Student: A tryptophan sits on a strand in the binding site of our target, the ribosomal silencing factor RsfS from Thermodesulfobacteriota.

The target sequence is: MSSRVKREALATKKTVLKPEDLARLMAQLALNKKVHDLVIIDVRGLSSYADFILVASARSARHVQGVADYLEEELYRENITPLGIEGTDEGQWVLMDYGDVVFHLFFEPVREFYDIEGLWMDATRIKPEDWGLVLAEPTEEDENK

The 63-residue minibinder starts as: MTEEERMAELRLQEKRLEELIAKTKVHIRILEEEGGSKAIARVLKTVLRAYEADLADVRRRLQ

The two are predicted to dock like this:
């Protein structure tokens, strides 16, 4: 266990990002971990429980778990905490609820089976390139110390 | 947007939410009956509660 007095001070200062900025940050973090088929859905005016919904696929349950853990850890470093995260333990379908932004992360076959994207057929889709997001080839992390 | 158009959109949203709620309940029941993923069932139950809250809001606005 490390002494993180500076981190505790930062953790008591909550960061508030505009919904679009939070969605962009979460989308970039997911792309850094090589999610595929990322869809950004603007649901402002269509739902009262979120402004943006992100949907993405990963190639395995372990990949899903790794992306979810990474997103949560990186957002925590920015003093952004979720309202709830469900599904990480099995890595089949993870829901990460950050209030203004909700992220649905799937093992690919589960996404195809439930086909939740049809629920927002009328909503605007934002392509990652339209937000200046970059597809990263992240270096493999051998281990955390 | 006219008031008539706004009310028509709310009625359409009401029907879509009713259909989504029904589908989600069926998915949950199937998972529970077949011994499927408990984690997926919990995600579906969270989604269901969000849809039910939205449906209640839509119905209040239609009154």
């Amino acid at each position: 266990m490390s002494s993180r007095v500076k981190r505790e001070a930062l953790a008591t200062k909550k960061t508030v990002l505009k919904p679009e900025d939070l969605a962009r940050l979460m989308a970039q973090l997911a792309l850094n971990k090589k999610v595929h088929d990322l869809v950004i859905i603007d649901v402002r005016g269509l739902s009262s429980y979120a402004d943006f919904i992100l949907v993405a696929s990963a190639r395995s349950a372990r990949h899903v778990q790794g992306v979810a853990d990474y997103l949560e850890e990186e957002l925590y470093r920015e003093n952004i905490t979720p309202l709830g995260i469900e599904g990480t333990d099995e890595g089949q379908w993870v829901l990460m609820d950050y209030g203004d932004v909700v992220f649905h992360l799937f093992f690919e076959p589960v996404r195809e089976f439930y086909d939740i994207e049809g629920l927002w057929m009328d909503a605007t889709r934002i392509k990652p390139e339209d937000w200046g997001l970059v597809l990263a080839e992240p270096t493999e992390e051998d281990e955390n110390k | 947007m006219t008031e008539e158009e706004r009310m028509a959109e709310l009625r359409l949203q009401e029907k879509r939410l009713e259909e989504l709620i029904a589908k989600t309940k069926v998915h949950i029941r199937i998972l529970e009956e077949e011994g499927g993923s408990k984690a997926i069932a919990r995600v579906l139950k969270t989604v269901l509660r969000a849809y039910e809250a939205d449906l209640a809001d839509v119905r209040r606005r239609l009154q």

How are its mutants judged?

Tutor: Both the structures and the effect of each edit come from computed predictions, with nothing measured. Each mutant is made from, and compared with, the best design so far, called the reference.

Student: Ala39, in the binder's second helix, rests against target Glu90. What does A39R do to affinity?

Tutor: It lowers predicted affinity sharply, and no reliable bound arrangement emerges. Arginine looks complementary to glutamate, but there may be too little room for it.

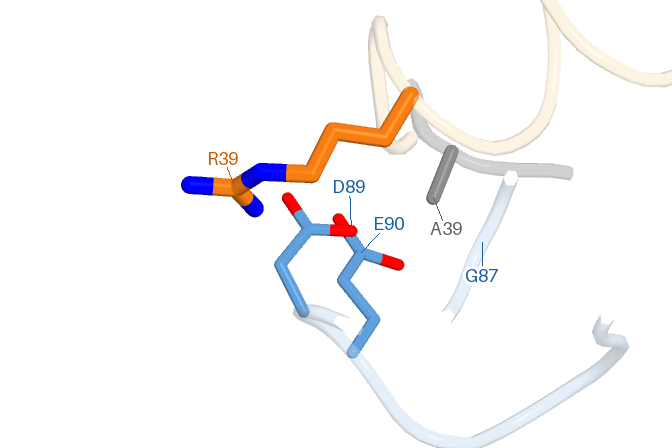
A39R is overlaid near target Gly87, Asp89 and Glu90, with the old side chain gray, the new one orange and target residues blue. Only one of the repeated predictions is pictured each time, with dashes for its possible hydrogen bonds; some don't hold up in repeat predictions, and the text doesn't count them.

Student: Binder Leu12 has no steady partner, and Arg42 only grazes target Glu86. Does L12R+R42Q help or harm?

Tutor: It helps predicted binding, so both edits enter the reference. The contacts don't explain why: neither new residue gains a partner, binder Gln13 loses its hydrogen bond to the target's Leu46 backbone, and binder Glu9 approaches the like-charged target Asp122.

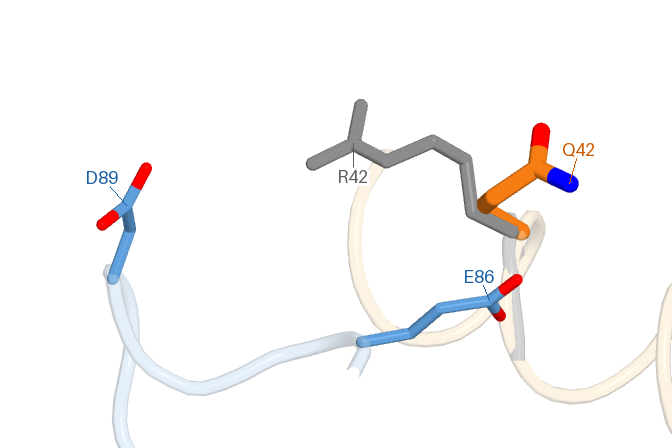
R42Q is shown beside target Glu86 and Asp89.

Student: Binder Lys23 brushes target Tyr114 and Asp115, as Gln42 does Glu86. Does K23V+Q42H weaken the interaction?

Tutor: Yes, the modelled interaction is far weaker, with no dependable placement of the binder. Either edit, or both, could be responsible.

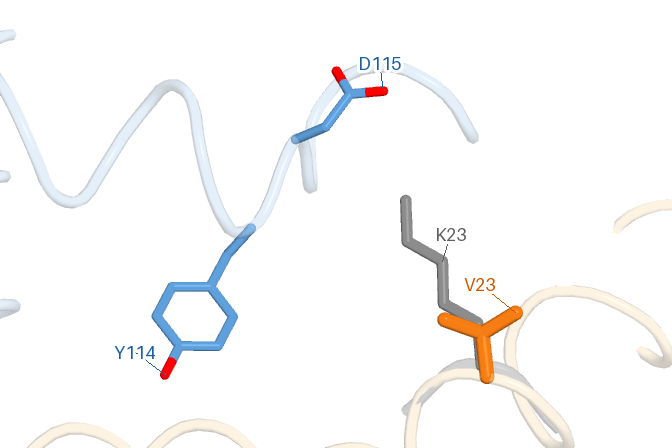
K23V is overlaid near target Tyr114 and Asp115.

Student: Suppose only that lysine in the first helix changes. Is K23H an upgrade?

Tutor: No, a large predicted downgrade. His23 holds no steady target contact. Losing such light contacts hardly explains it, though lysine's charge may matter near the acidic Asp115.

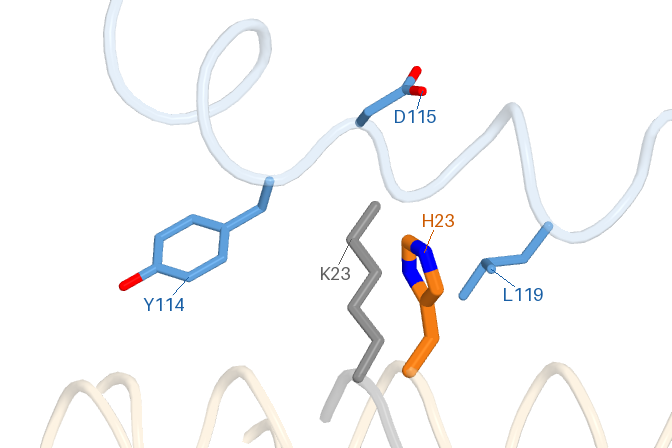
K23H appears with target Tyr114, Asp115 and Leu119.

Student: Binder Val43 nestles against target Glu86, Trp93 and Leu95. How does V43Y affect affinity?

Tutor: Computed affinity falls steeply, and the binder's position becomes uncertain. A tyrosine ring is probably too large where the second helix meets these strands.

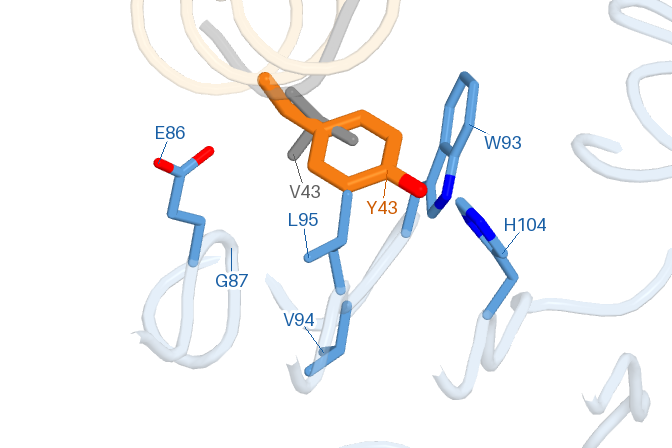
V43Y is overlaid among target Glu86, Trp93, Leu95 and His104.

Student: Binder Arg16 touches target Leu119 and forms a salt bridge with Asp122, while Lys23 skims Tyr114 and Asp115. Tell me plainly whether R16Q+K23I helps or harms.

Tutor: It harms predicted binding greatly, leaving no trustworthy complex. Removing two positive charges near target aspartates is a plausible cause, but the edits' shares can't be separated.

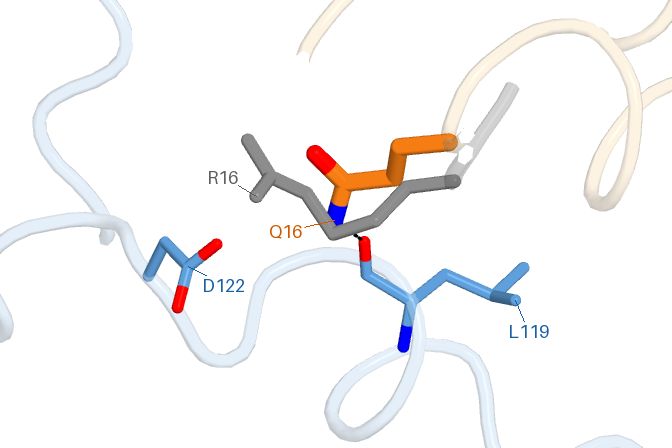
R16Q is shown with target Leu119 and Asp122.

Student: Binder Leu44 lies against target Trp93 and Tyr114. Does L44A loosen the interaction?

Tutor: Yes, it is predicted to. Ala44 still meets Trp93 but loses Tyr114, suggesting that leucine's length is needed to span both rings.

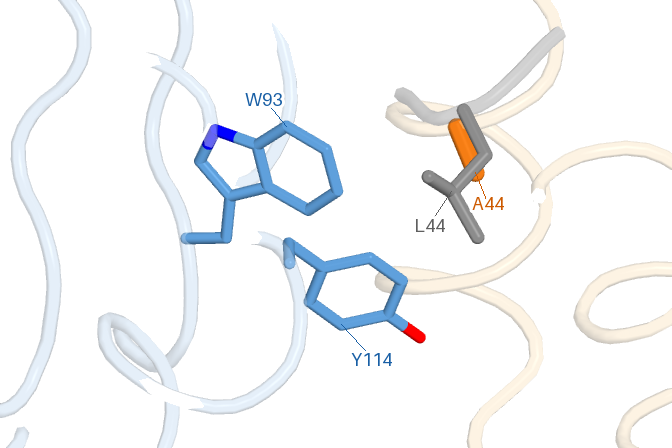
L44A appears beside target Trp93 and Tyr114.

Student: Back at binder Ala39, against target Glu90, would A39G be an upgrade?

Tutor: No, on this reference it is a large computed downgrade, without a convincing bound structure. Glycine removes a methyl group and tends to loosen helices, which this design may be unable to afford.

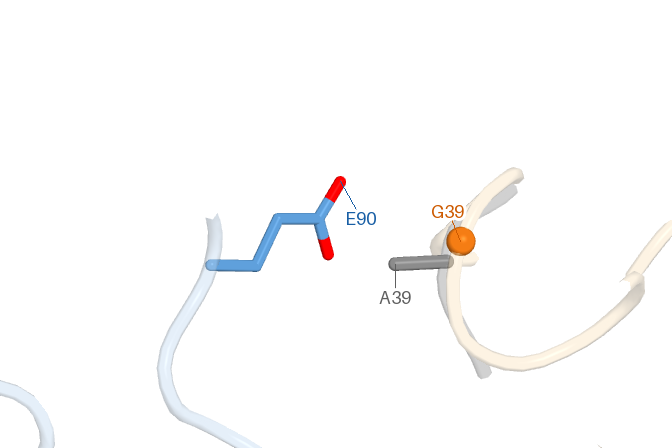
A39G is overlaid next to target Glu90.

Student: Ser37, in the binder's loop, hydrogen-bonds to target Glu90. What does S37E do to affinity?

Tutor: It lowers the expected affinity. Glu37 has no steady partner, probably because it cannot donate serine's hydrogen bond and repels Glu90. Binder Thr46 also loses a hydrogen bond to target Glu86, although binder Arg16 gains a salt bridge with Asp115.

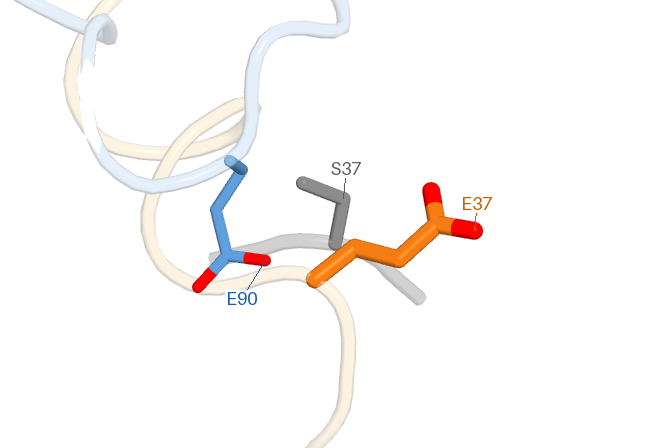
S37E is shown near target Glu90.

Student: Binder His27 leans on target Phe113 and Tyr114, and Val43 on Glu86, Trp93 and Leu95. Is H27Y+V43H helpful or harmful?

Tutor: Harmful in the prediction, and the binder sits differently. Tyr27 hydrogen-bonds to the target backbone at Tyr114 and Asp115 and reaches Ile116 and Leu119. His43 bonds to target Tyr49 and touches Leu95 and Asp97. Leaving Trp93 may be costly, but neither edit is isolated.

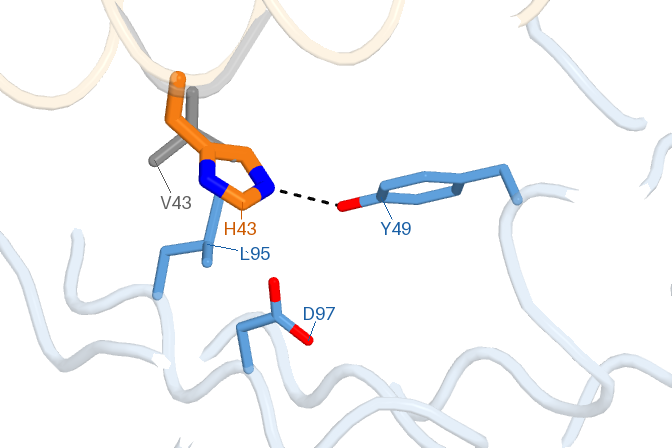
V43H is shown in superposition with target Tyr49, Leu95 and Asp97.

Student: Glu9, in the binder's first helix, sits close to target Asp122. Does E9L weaken the interaction?

Tutor: No, the modelled interaction tightens greatly, and this becomes the reference. Leu9 settles against target Leu46 and Asp122, likely replacing charge repulsion with nonpolar packing. Elsewhere in the binder, Arg12 gains a salt bridge with Asp122, Gln13 bonds to the Leu119 backbone, and Asp57 meets target Ser48.

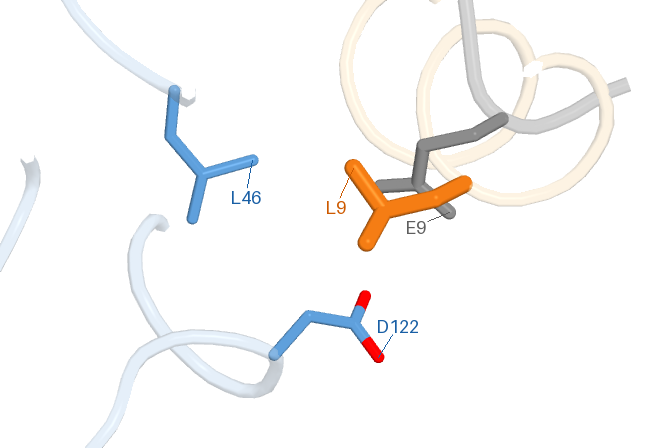
E9L appears with target Leu46 and Asp122.

Student: Suppose A39G goes into this reference, again removing the methyl against target Glu90. Is that an upgrade?

Tutor: No, more of a wash in predicted binding, so alanine stays. The binder gains backbone hydrogen bonds to Glu90 at Gly39 and Lys38, and its Ile40 reaches target Trp93. The improved interface around Leu9 may let the design absorb an edit that is very costly without it.

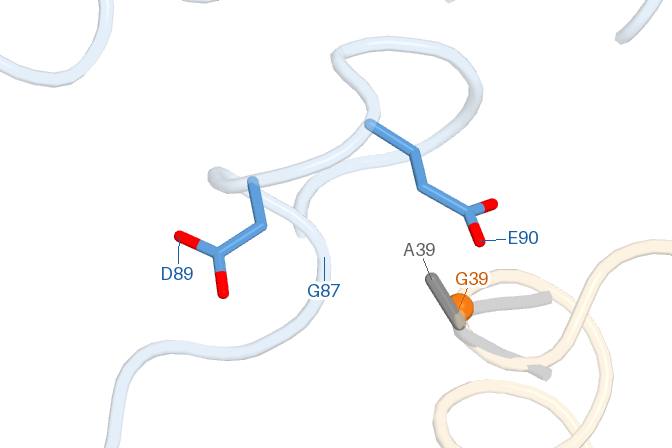
A39G is shown beside target Gly87, Asp89 and Glu90.

Student: Binder Gln13 now bonds to the target's Leu119 backbone. Where does Q13R take affinity?

Tutor: Far down, by the computation. Arg13 bonds to the target's Leu46 backbone instead and presses on Leu46 and Trp120. Binder Leu9 loses Leu46, and His27 loses target Phe113, so the longer side chain seems to displace useful packing.

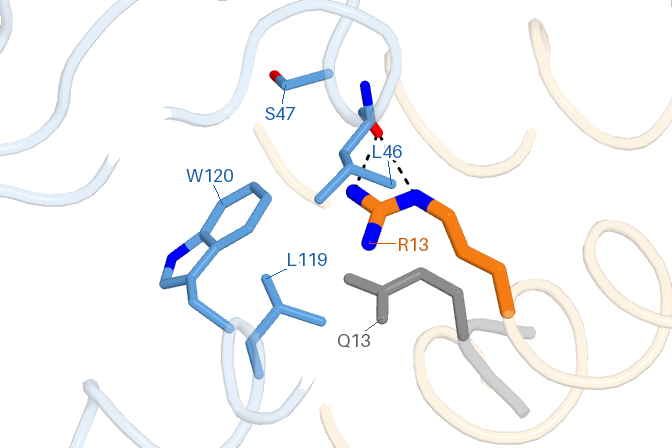
Q13R appears among target Leu46, Ser47, Leu119 and Trp120.

Student: Binder Ala53 only just reaches target Ser48. Does A53R help or harm?

Tutor: It harms predicted binding. Arg53 merely grazes target Tyr49, and the contacts offer no clear reason for the loss.

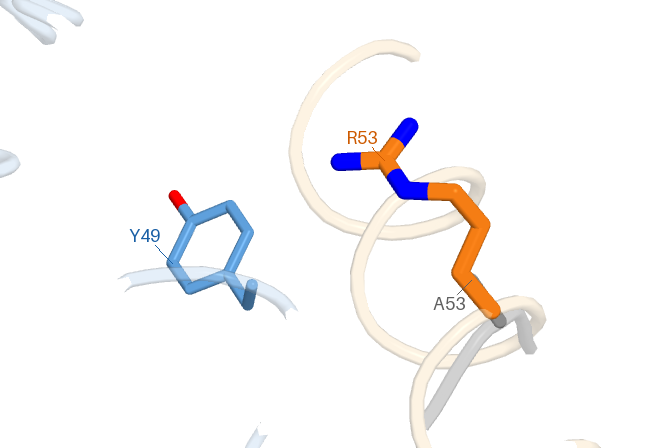
A53R is shown near target Tyr49.

Student: Binder His27 still contacts target Phe113 and Tyr114, and Val43 the strands around Trp93. Does H27M+V43R weaken the interaction?

Tutor: Yes, severely in the prediction, and the binder shifts. Met27 meets target Trp93, Tyr114 and Ile116, while Arg43 touches Leu95 and forms salt bridges with Glu86 and Asp97. These apparently cannot replace the original fit, though either edit could be to blame.

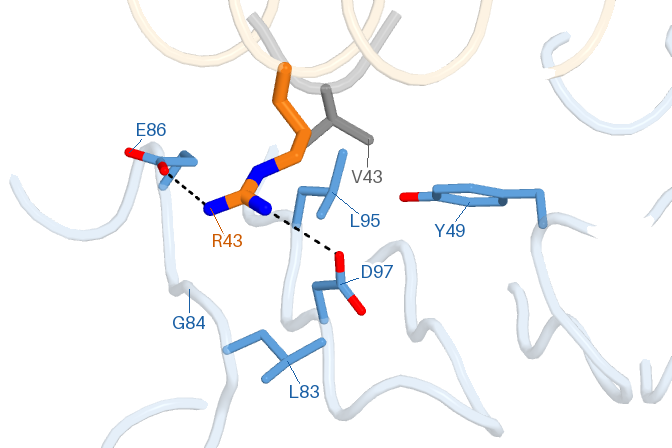
V43R is shown in superposition with target Tyr49, Glu86, Leu95 and Asp97.

Student: Consider binder Ser37 again, bonded to target Glu90. Would S37Y be an upgrade?

Tutor: No, a major predicted downgrade. The binder docks differently, with Tyr37 only skimming target Glu86, Gly87 and Glu90. Tyrosine keeps a hydroxyl, but probably holds it too far out to replace serine's.

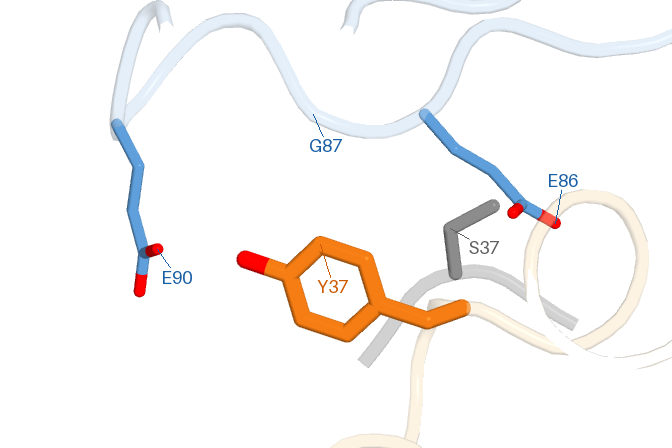
S37Y is shown in superposition with target Glu86, Gly87 and Glu90.

Student: Binder Ile40 fits against target Gln92 and Tyr114. What does I40N do to affinity?

Tutor: Modelled affinity drops a long way. Asn40 makes only faint contact with target Gln92, Trp93 and Tyr114. A small polar amide presumably covers this aromatic surface poorly.

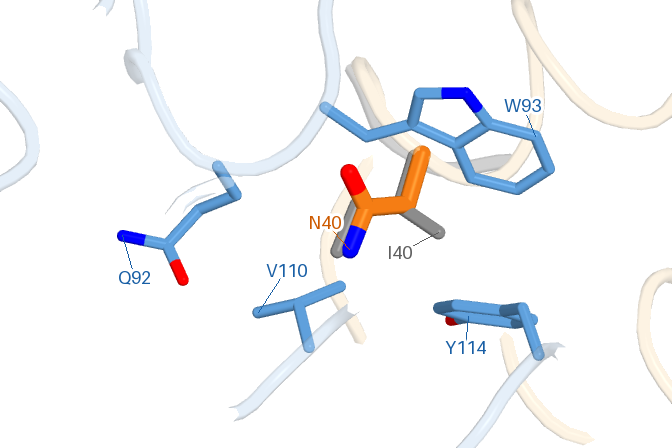
I40N appears among target Gln92, Trp93, Val110 and Tyr114.

Student: Binder Val47 sits on target Trp93. Plainly, does V47F help or harm?

Tutor: It harms predicted binding badly, and no credible docking remains. A ring might seem a natural partner for tryptophan, but the space likely fits only something compact.

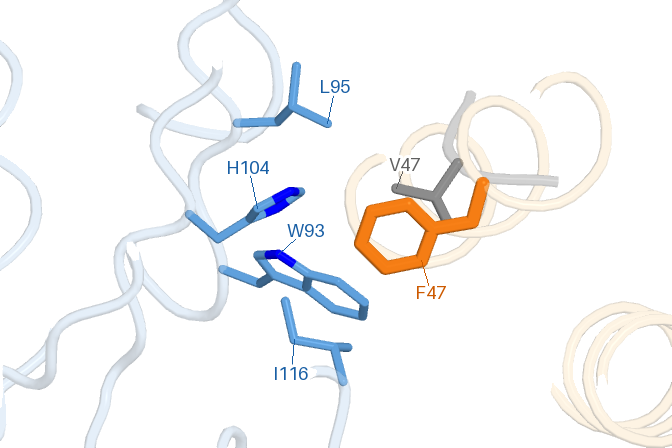
V47F is shown with target Trp93, Leu95, His104 and Ile116.

Student: Leu20, in the binder's first helix, touches target Leu119. Does L20Y weaken the interaction?

Tutor: No, the predicted interaction tightens, making this the reference. Tyr20 lies against target Ile116, Gly118 and Leu119 and hydrogen-bonds to the backbone of Asp115 and Leu119. Binder Arg16 also bonds to the Leu119 backbone, and Gln13 meets target Leu46. Tyrosine probably suits this stretch because it offers both nonpolar surface and free backbone groups.

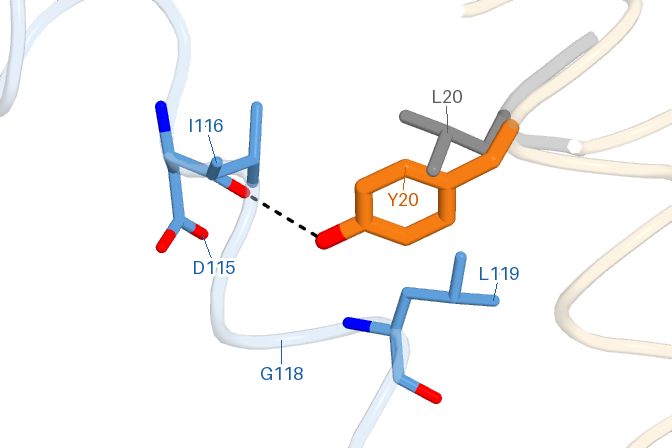
L20Y appears with target Asp115, Ile116, Gly118 and Leu119.

Student: Which design ranks best overall?

Tutor: The one carrying E9L+L12R+L20Y+R42Q. It is predicted to bind far better than the start, with a confidently modelled interface.

Its sequence is: MTEEERMALLRRQEKRLEEYIAKTKVHIRILEEEGGSKAIAQVLKTVLRAYEADLADVRRRLQ

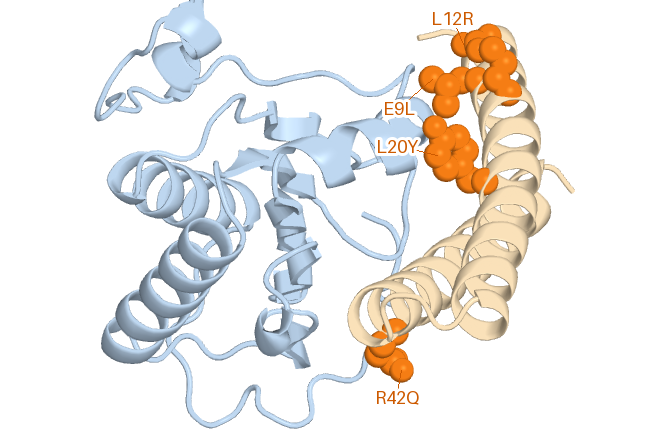
The final complex has the target in pale blue and the binder in pale orange, with side chains that differ from the start as orange spheres.

Student: So what does this target want from a binder?

Tutor: On the binder's first helix, the predictions favor leucine over an acid at 9, beside target Leu46 and Asp122, with glutamine at 13 and tyrosine at 20 engaging the backbone around Leu119. Binder Arg12 and Arg16 pair with Asp122, and His27 covers target Phe113 and Tyr114, though none of the three is tested alone. Binder Lys23 is worth keeping despite its light contacts.

On the second helix, they favor aliphatic side chains sized to the surface around target Trp93 and Tyr114: Ile40, Val43, Leu44 and Val47. Binder Ser37 and a small residue at 39 suit target Glu90, while binder Asp54, never varied, hydrogen-bonds to the target loop from Ser47 to Tyr49.

They disfavor aromatic bulk at binder positions 43 and 47, a polar residue at 40, a shorter one at 44, an acid or ring at 37, and arginine at 13, 39 or 53.